A nanobody against a DUF4240 domain-containing protein from Pseudomonadota

Target sequence: MKENEFWGIIDRSNDQDDFEKEILEYLCTLSTNSIIQFQNEFLSVMSCAHQFRLLEANFIISSYVSDDVFYSFRAWLISKGSEKYSKALEDPETIAEWLKTDEVENIYYSKISQLAETAFLANGENADNFFESIIYPEDPRMVIKWPESKEEFRRKYPKLVSKYWNQKLINELH

Starting nanobody: QVQLQESGGGLVQAGGSLRLSCAASGNTYSVDPMGWYRQAPGKEREFVAAIQFFGDTEYADSVKGRFTISRDNAKNTVYLQMNSLKPEDTAVYYCASIRLGYWGQGTQVTVSS

Folding the sequences together gives this model.
Amino acid sequence: MKENEFWGIIDRSNDQDDFEKEILEYLCTLSTNSIIQFQNEFLSVMSCAHQFRLLEANFIISSYVSDDVFYSFRAWLISKGSEKYSKALEDPETIAEWLKTDEVENIYYSKISQLAETAFLANGENADNFFESIIYPEDPRMVIKWPESKEEFRRKYPKLVSKYWNQKLINELH
Amino acid sequence: QVQLQESGGGLVQAGGSLRLSCAASGNTYSVDPMGWYRQAPGKEREFVAAIQFFGDTEYADSVKGRFTISRDNAKNTVYLQMNSLKPEDTAVYYCASIRLGYWGQGTQVTVSS
């Protein structure tokens, strides 16, 4: 599967209320080899988004990050379609143009990274064959140099900081 | 995945001081608010102090003015300076990565009369 075919699947369904269900239903119509190729292309696109500027944007939007948090953020960004994905890679500030503040928590509910496995298993295959067949790309190395203050973040990402910056301390564990 | 390791607990007389440390390891770019919690025997775990990545702090009323939380982001370490200790401060003290939900194993602090 070529990258343009991958984006054709994502972009065709992106305008639907239940777009991840539409993607899953379509993937279930494909051969098991095509489902594997879709997942391989998804992971390739994920690896291209492994960039410090997007990690900084994730931190501003969500107030915390980890490798798992950043994986979920990048997966969610892919689910928003090729145009939003490409613009965010060029300039993470473009995320502020369309992401509503009441939708920030929805970032971490996306199941886009799991749809290929779900479709593969629905074809009567086993999970071991899925994981043995996919290719995990090596993520590009990031130079981690966090801005030292909110003011440095504001100078670098004025739109994201103005819209999402929220560093309230919360006692969530109780 | 983040691992948290507390140290610096022990036995101290009332009015004394202790400094707890919490070293974070594992993930190379995790950023999260860090906190200290404590649990005395037969009681529920309670909030003590928290610190944001850039240094903003919050304290429980019971420790305000006596305890100081700090962090060294270069060392991935969080500290709790506990002064003017009281027998009521006796508990197991836990370090936590608040939003990520990671916990240390705890360190015992015992304040004798």

The site is built mostly from target loops, around Ser63 to Ser66, Met142 to Ser149 and Trp165 to Leu173, with helices supplying residues such as Leu55, Phe59 and Asp67. It mixes aromatic and aliphatic surfaces with polar groups available for hydrogen bonds. Numbering runs sequentially along each chain and follows no antibody scheme.

All structures and binding changes here are computed, and none is measured in the lab. Each variant is made from and compared with the template, the best design up to that point.

Leu100→Ile, in CDR3, leaves predicted binding about level with the template. Either side chain rests against the target's Tyr64 and Ser66, which suggests that this patch accepts both shapes of a medium-sized hydrophobic residue. The template keeps Leu100.

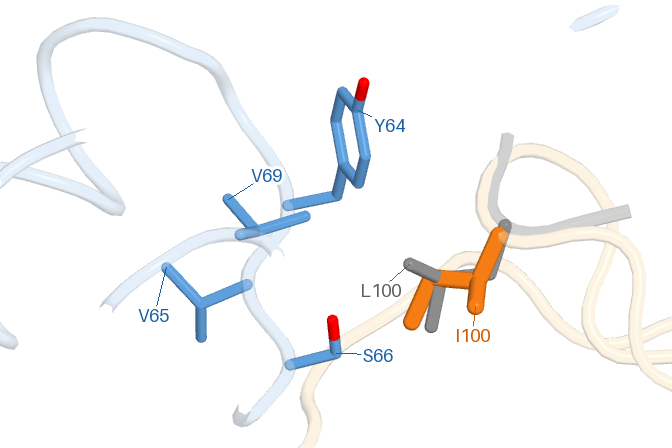
Leu100→Ile, with the old side chain in gray, the new one in orange, and the target's Tyr64, Val65, Ser66 and Val69 in blue. Dashes in these pictures mark polar contacts in a single prediction; the discussion ignores those that don't recur across predictions.

Following Tyr29→His in CDR1, the complex is predicted to be far less stable. The tyrosine lies against the target's Leu55, Ser66, Asp67, Met142 and Ile144, whereas the histidine variant cannot be placed reliably. A smaller, more polar ring probably covers this largely hydrophobic patch poorly. Tyr29 stays.

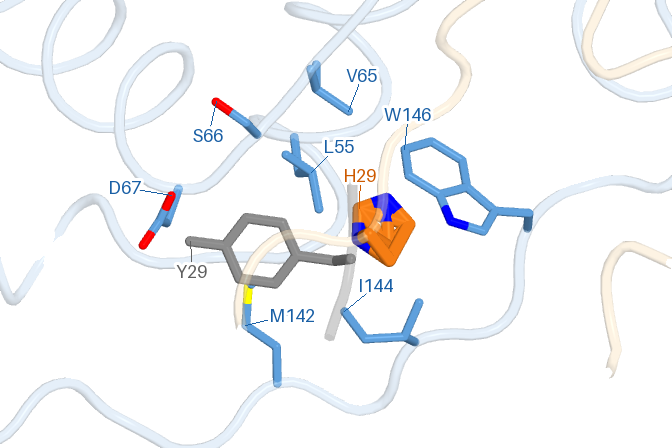
Tyr29→His laid onto the earlier pose, among the target's Leu55, Asp67, Met142 and Ile144.

In silico, Gln52→Tyr, Thr57→Tyr, Leu100→Arg and Gly101→Leu together should lower affinity sharply. In the template, Gln52 of CDR2 hydrogen-bonds to the target backbone at Gln167 and Lys168, and Leu100 meets the target's Tyr64 and Ser66. The binder's Thr57 and Gly101 make no consistent contact. Every change adds bulk, so crowding is plausible, but there is no dependable pose and no single change can be blamed. None is kept.

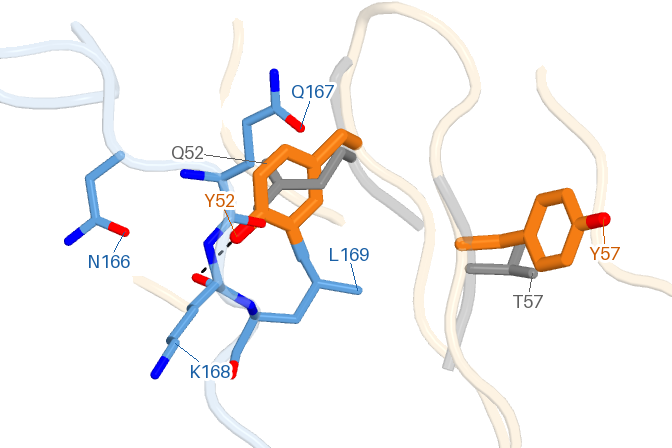
Gln52→Tyr and Thr57→Tyr beside target residues Asn166 to Leu169.

Should the binder carry Phe54→Ile in CDR2, its affinity is expected to rise. The phenylalanine touches the target's Phe59, Pro147, Glu148, Ser149, Phe153 and Trp165. Isoleucine gives up Phe59 and Pro147, keeps the rest and adds the target's Lys150. Elsewhere, the binder's Tyr29 and Gln52 gain hydrogen bonds to the target's Asp67 and Gln167, respectively. A more compact hydrophobic side chain may let the neighboring loops settle better. Ile54 enters the template.

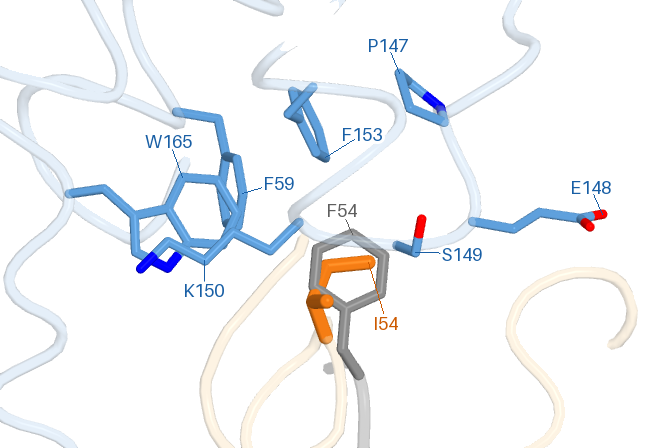
Phe54→Ile with the target's Phe59, Pro147 to Lys150, Phe153 and Trp165.

Next door, with Phe53→Ile, modelled binding deteriorates against the template. The ring spans the target's Phe59 and Trp146, while isoleucine reaches only Phe59. Added hydrogen bonds between CDR1 and the target's Asp67 do not make up the difference, so contact with both aromatic partners appears to matter. Phe53 stays.

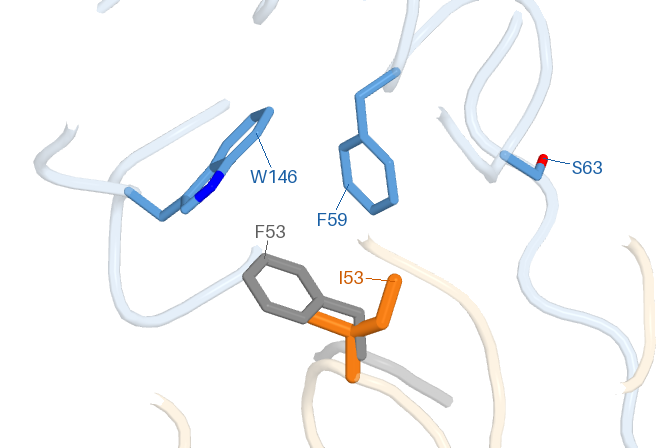
Phe53→Ile beside the target's Phe59, Ser63 and Trp146.

By the model's reckoning, the Phe53→Val variant is a far weaker binder than the template. Valine also keeps the target's Phe59 and loses Trp146. In addition, the binder's Ile54 parts from the target's Glu148 and Lys150, and its Glu58 from the target's Ile170. The still smaller side chain may leave a gap that unsettles the rest of CDR2. The change is dropped.

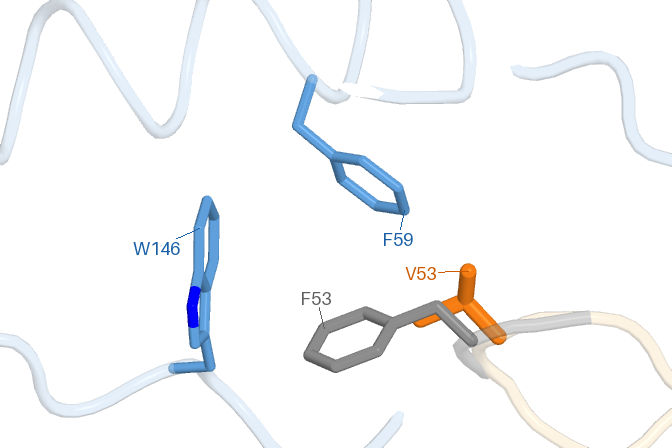
Phe53→Val with the target's Phe59 and Trp146.

Asn27→Ser, in CDR1, brings no appreciable change in predicted binding. Asparagine leans on the target's Asp67 and serine hydrogen-bonds to it, but the binder's Tyr29 loses its own bond to that aspartate. The gain and loss may roughly cancel. The template keeps Asn27.

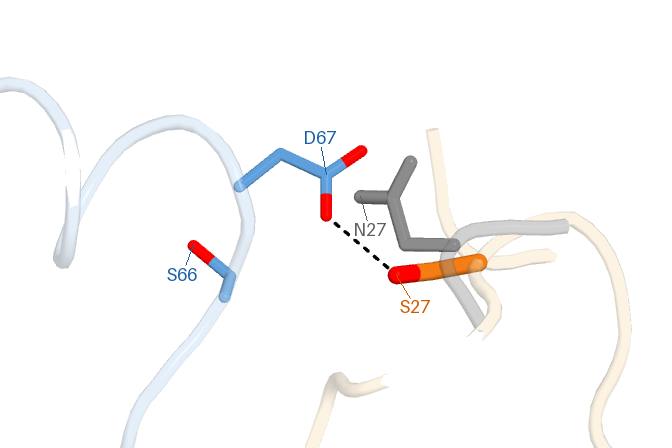
Asn27→Ser beside the target's Ser66 and Asp67.

Following Ile98→Trp in CDR3, the modelled complex is less stable. Isoleucine touches the target's Leu173, while tryptophan lies along Leu169, Ile170 and Asn171 of the same loop, and the binder's Glu58 loses contact with that Ile170. The large ring may disturb how the loop sits on the nanobody, so touching more of it is no advantage. Ile98 stays.

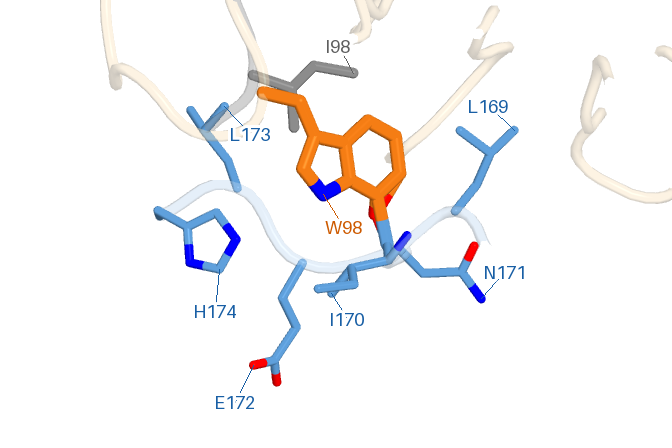
Ile98→Trp against target residues Leu169 to His174.

In silico, the combination of Tyr29→Trp, Asp56→Ile, Ile98→Leu and Leu100→Thr should greatly reduce affinity. The template's Tyr29 is surrounded by the target's Leu55, Ser66, Phe70, Met142 and Ile144 and bonds to its Asp67, so tryptophan may be too large there. The binder's Ile98 and Leu100 also touch the target, while Asp56 has no regular partner. No trustworthy arrangement emerges, the effects cannot be separated, and the template is unchanged.

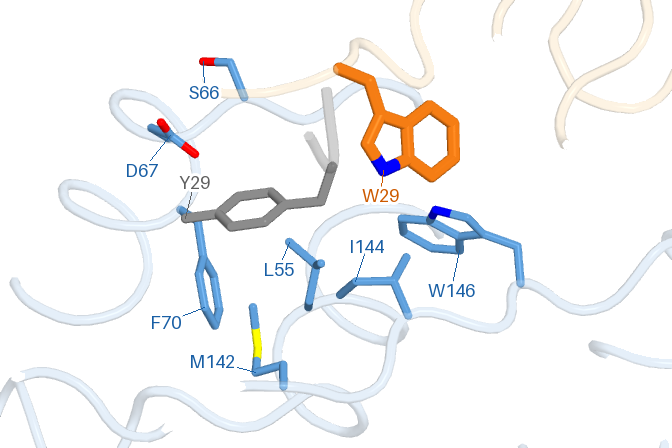
Tyr29→Trp laid onto the earlier pose, with the target's Leu55, Asp67, Phe70, Met142 and Ile144.

Should the binder carry Pro33→Glu in CDR1, its predicted affinity rises. Proline only grazes the target's Ser63 and Tyr64. Glutamate reaches a different target loop, lying against Leu169 and Ile170 and hydrogen-bonding to the Ile170 backbone. The binder's framework residues Tyr37 and Arg45 also pick up the target's Asn171 and Leu173, although the contacts gained with Ile54 lapse. A carboxylate is a good acceptor for a backbone NH, and it plausibly holds this loop against the nanobody. Glu33 joins Ile54 in the template.

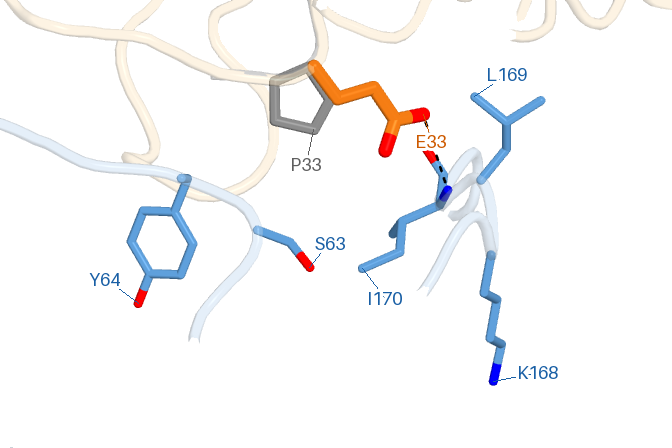
Pro33→Glu with the target's Ser63, Tyr64, Leu169 and Ile170.

With Asn27→Gln, computed binding holds about steady. Asparagine in this template hydrogen-bonds to the target's Asp67, and the longer glutamine bonds to that residue's backbone instead. The binder's Tyr29 gains a bond to the target's His50, with no evident net benefit. Position 27 seems tolerant of neutral polar side chains, and the template retains asparagine.

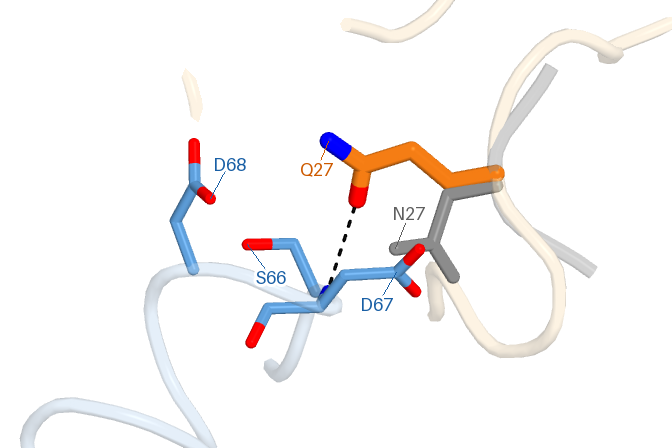
Asn27→Gln beside the target's Ser66, Asp67 and Asp68.

As the model has it, the Phe53→Asn variant is a weaker binder than the template. Asparagine still meets the target's Phe59 and adds a hydrogen bond to its Gln167, but like isoleucine and valine it misses the target's Trp146. A polar bond apparently cannot replace that aromatic packing. Phe53 stays.

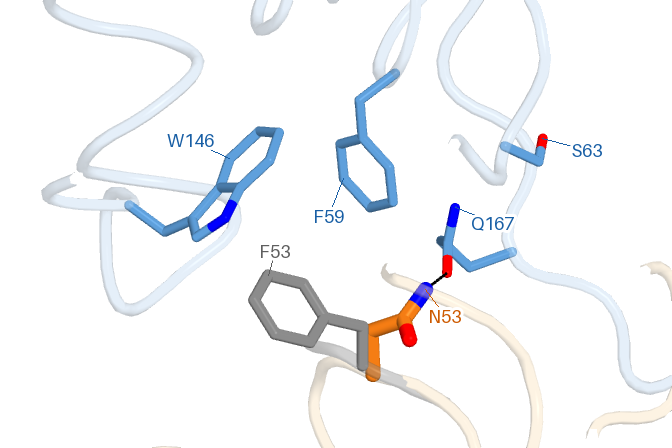
Phe53→Asn with the target's Phe59, Trp146 and Gln167.

Ile51→Tyr, Ile54→Ser, Arg99→Tyr and Leu100→Gln together mark a large predicted regression, with no credible bound pose. The template's Ile51 hardly reaches the target, but Ile54 covers the target's Glu148, Ser149 and Trp165. In CDR3, Arg99 lies against the target's Tyr64 and Ile170 and bonds to its Lys168 backbone, while Leu100 shares that Tyr64. Making hydrophobic contacts polar and removing the arginine could both contribute. The set is discarded.

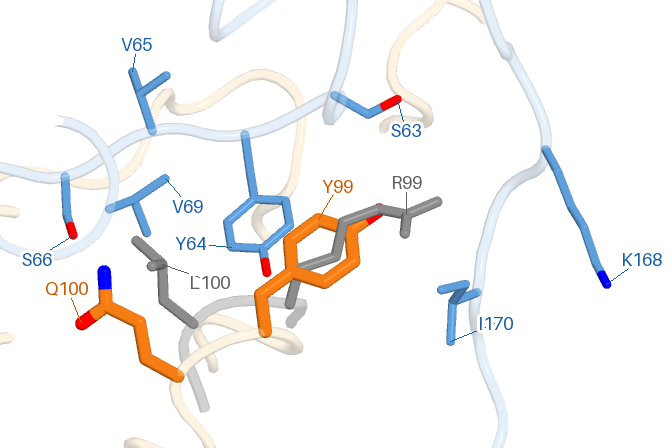
Arg99→Tyr and Leu100→Gln laid onto the earlier pose, near the target's Tyr64, Ser66, Lys168 and Ile170.

Following Ser30→Leu, Ile51→Phe, Glu58→Thr and Arg99→Val, the complex is expected to be much less stable. The first two enlarge side chains beside the target's Ser66 and Leu169. The others shorten residues that hydrogen-bond to the target's Asn171 and the backbone of its Lys168. Replacing Arg99 is common to this variant and the previous one, but so is a ring at binder position 51, and the pose is too uncertain to decide. Nothing is carried forward.

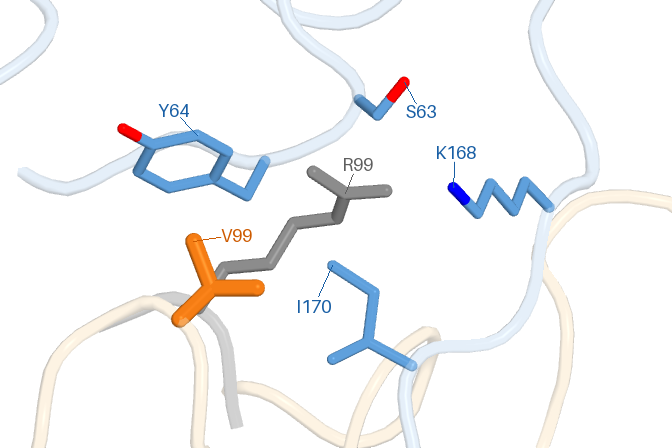
Arg99→Val laid onto the earlier pose, with the target's Ser63, Tyr64, Lys168 and Ile170.

In silico, Asn27→Arg, Glu33→Tyr, Phe53→Leu and Ile98→Leu should cut affinity severely, and the binder finds no well-defined placement. The set alters contacts with the target's Asp67 and Ile170, removes the carboxylate that bonds to the Ile170 backbone, and takes away the ring facing the target's Trp146. Earlier single changes make the binder's Glu33 and Phe53 the likeliest losses, though neither is isolated here. The template stands.

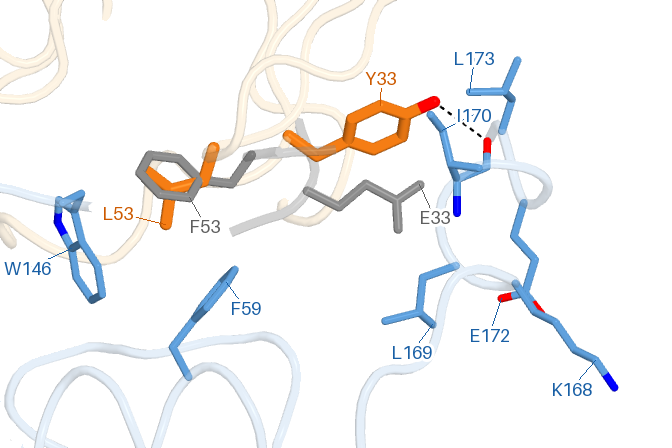
Glu33→Tyr and Phe53→Leu with the target's Phe59, Trp146, Leu169 and Ile170.

Should the binder carry Asp56→Ser in CDR2, its modelled affinity falls steeply. Aspartate merely brushes the target's Leu169, and serine has no lasting contact. Yet the nanobody shifts on the target, and its Tyr37 and Arg45 lose the target's Asn171 and Leu173. The contacts at position 56 do not explain so large an effect. Asp56 stays.

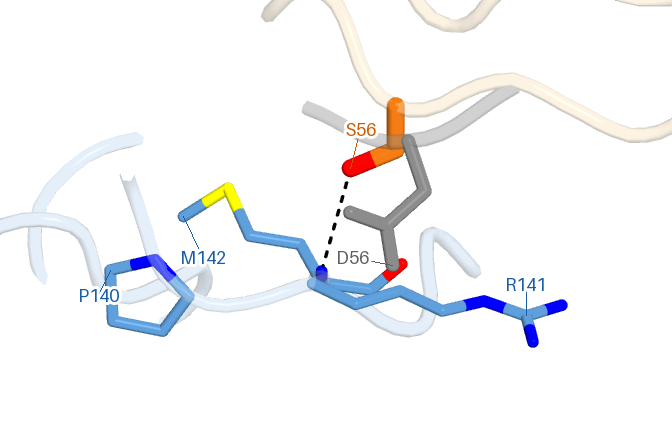
Asp56→Ser, with the old binder laid onto the new pose and the target's Pro140, Arg141 and Met142 drawn.

With Asn27→Gln, Ser30→Tyr, Gln52→Gly and Thr57→Tyr, predicted binding improves over the template. Gln27 hydrogen-bonds to the target backbone at Asp67 and Asp68. The binder's Thr28 and Tyr29 gain bonds from their own backbone to that Asp67, and Tyr29 also bonds to the target's His50. The new Tyr30, Gly52 and Tyr57 make only glancing contact, and the old bond from Gln52 to the target's Gln167 backbone is gone. Better seating of CDR1 may account for the gain, but Asn27→Gln alone is about neutral, so the credit belongs to the combination. All four changes are kept.

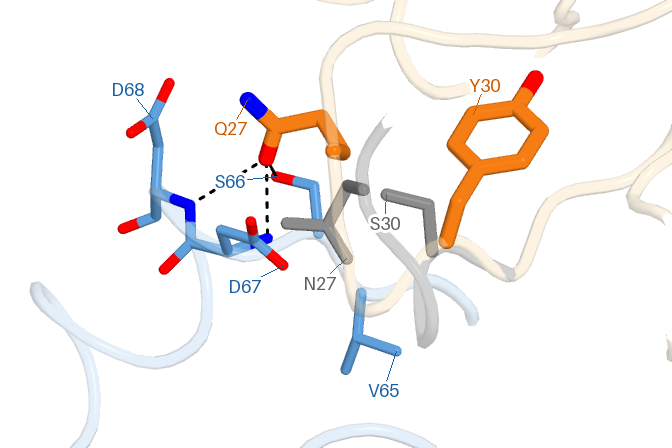
Asn27→Gln and Ser30→Tyr beside target residues Val65 to Asp68.

This last variant is the best overall and is predicted to bind far better than the starting nanobody, with a confidently modelled interface. It carries Asn27→Gln, Ser30→Tyr, Pro33→Glu, Gln52→Gly, Phe54→Ile and Thr57→Tyr.

Final nanobody: QVQLQESGGGLVQAGGSLRLSCAASGQTYYVDEMGWYRQAPGKEREFVAAIGFIGDYEYADSVKGRFTISRDNAKNTVYLQMNSLKPEDTAVYYCASIRLGYWGQGTQVTVSS

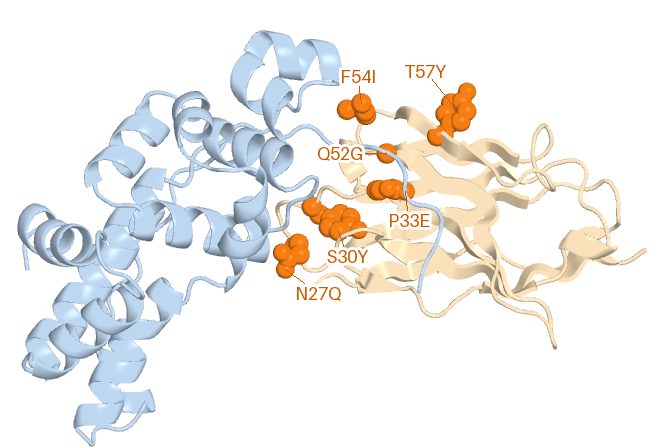
The whole final complex, with the target in pale blue, the binder in pale orange and the side chains that differ from the start as orange spheres.

The predictions favor a binder whose CDR1 hydrogen-bonds along the target's Val65 to Asp68. A neutral polar residue suits binder position 27, and tyrosine suits position 29, against the target's Leu55, Met142 and Ile144. The binder's Val31, never varied, pairs backbones with the target's Val65 and joins the binder's Phe53 on the target's Phe59 and Trp146. Position 53 does best with its aromatic ring, whereas position 54 prefers isoleucine to phenylalanine, and position 100 accepts leucine or isoleucine against the target's Tyr64.

On the target loop from Asn166 to Leu173, the predictions favor a binder glutamate at position 33 that bonds to the backbone. The binder's Glu58, Ile98 and Arg99 and framework residues Tyr37, Phe47 and Trp103 also line this loop, and its Asp56 is worth keeping despite modest contact. The predictions disfavor histidine at binder position 29, smaller nonaromatic residues at 53, serine at 56 and tryptophan at 98. Every combination that alters CDR3 also fares much worse, though each includes changes outside that loop.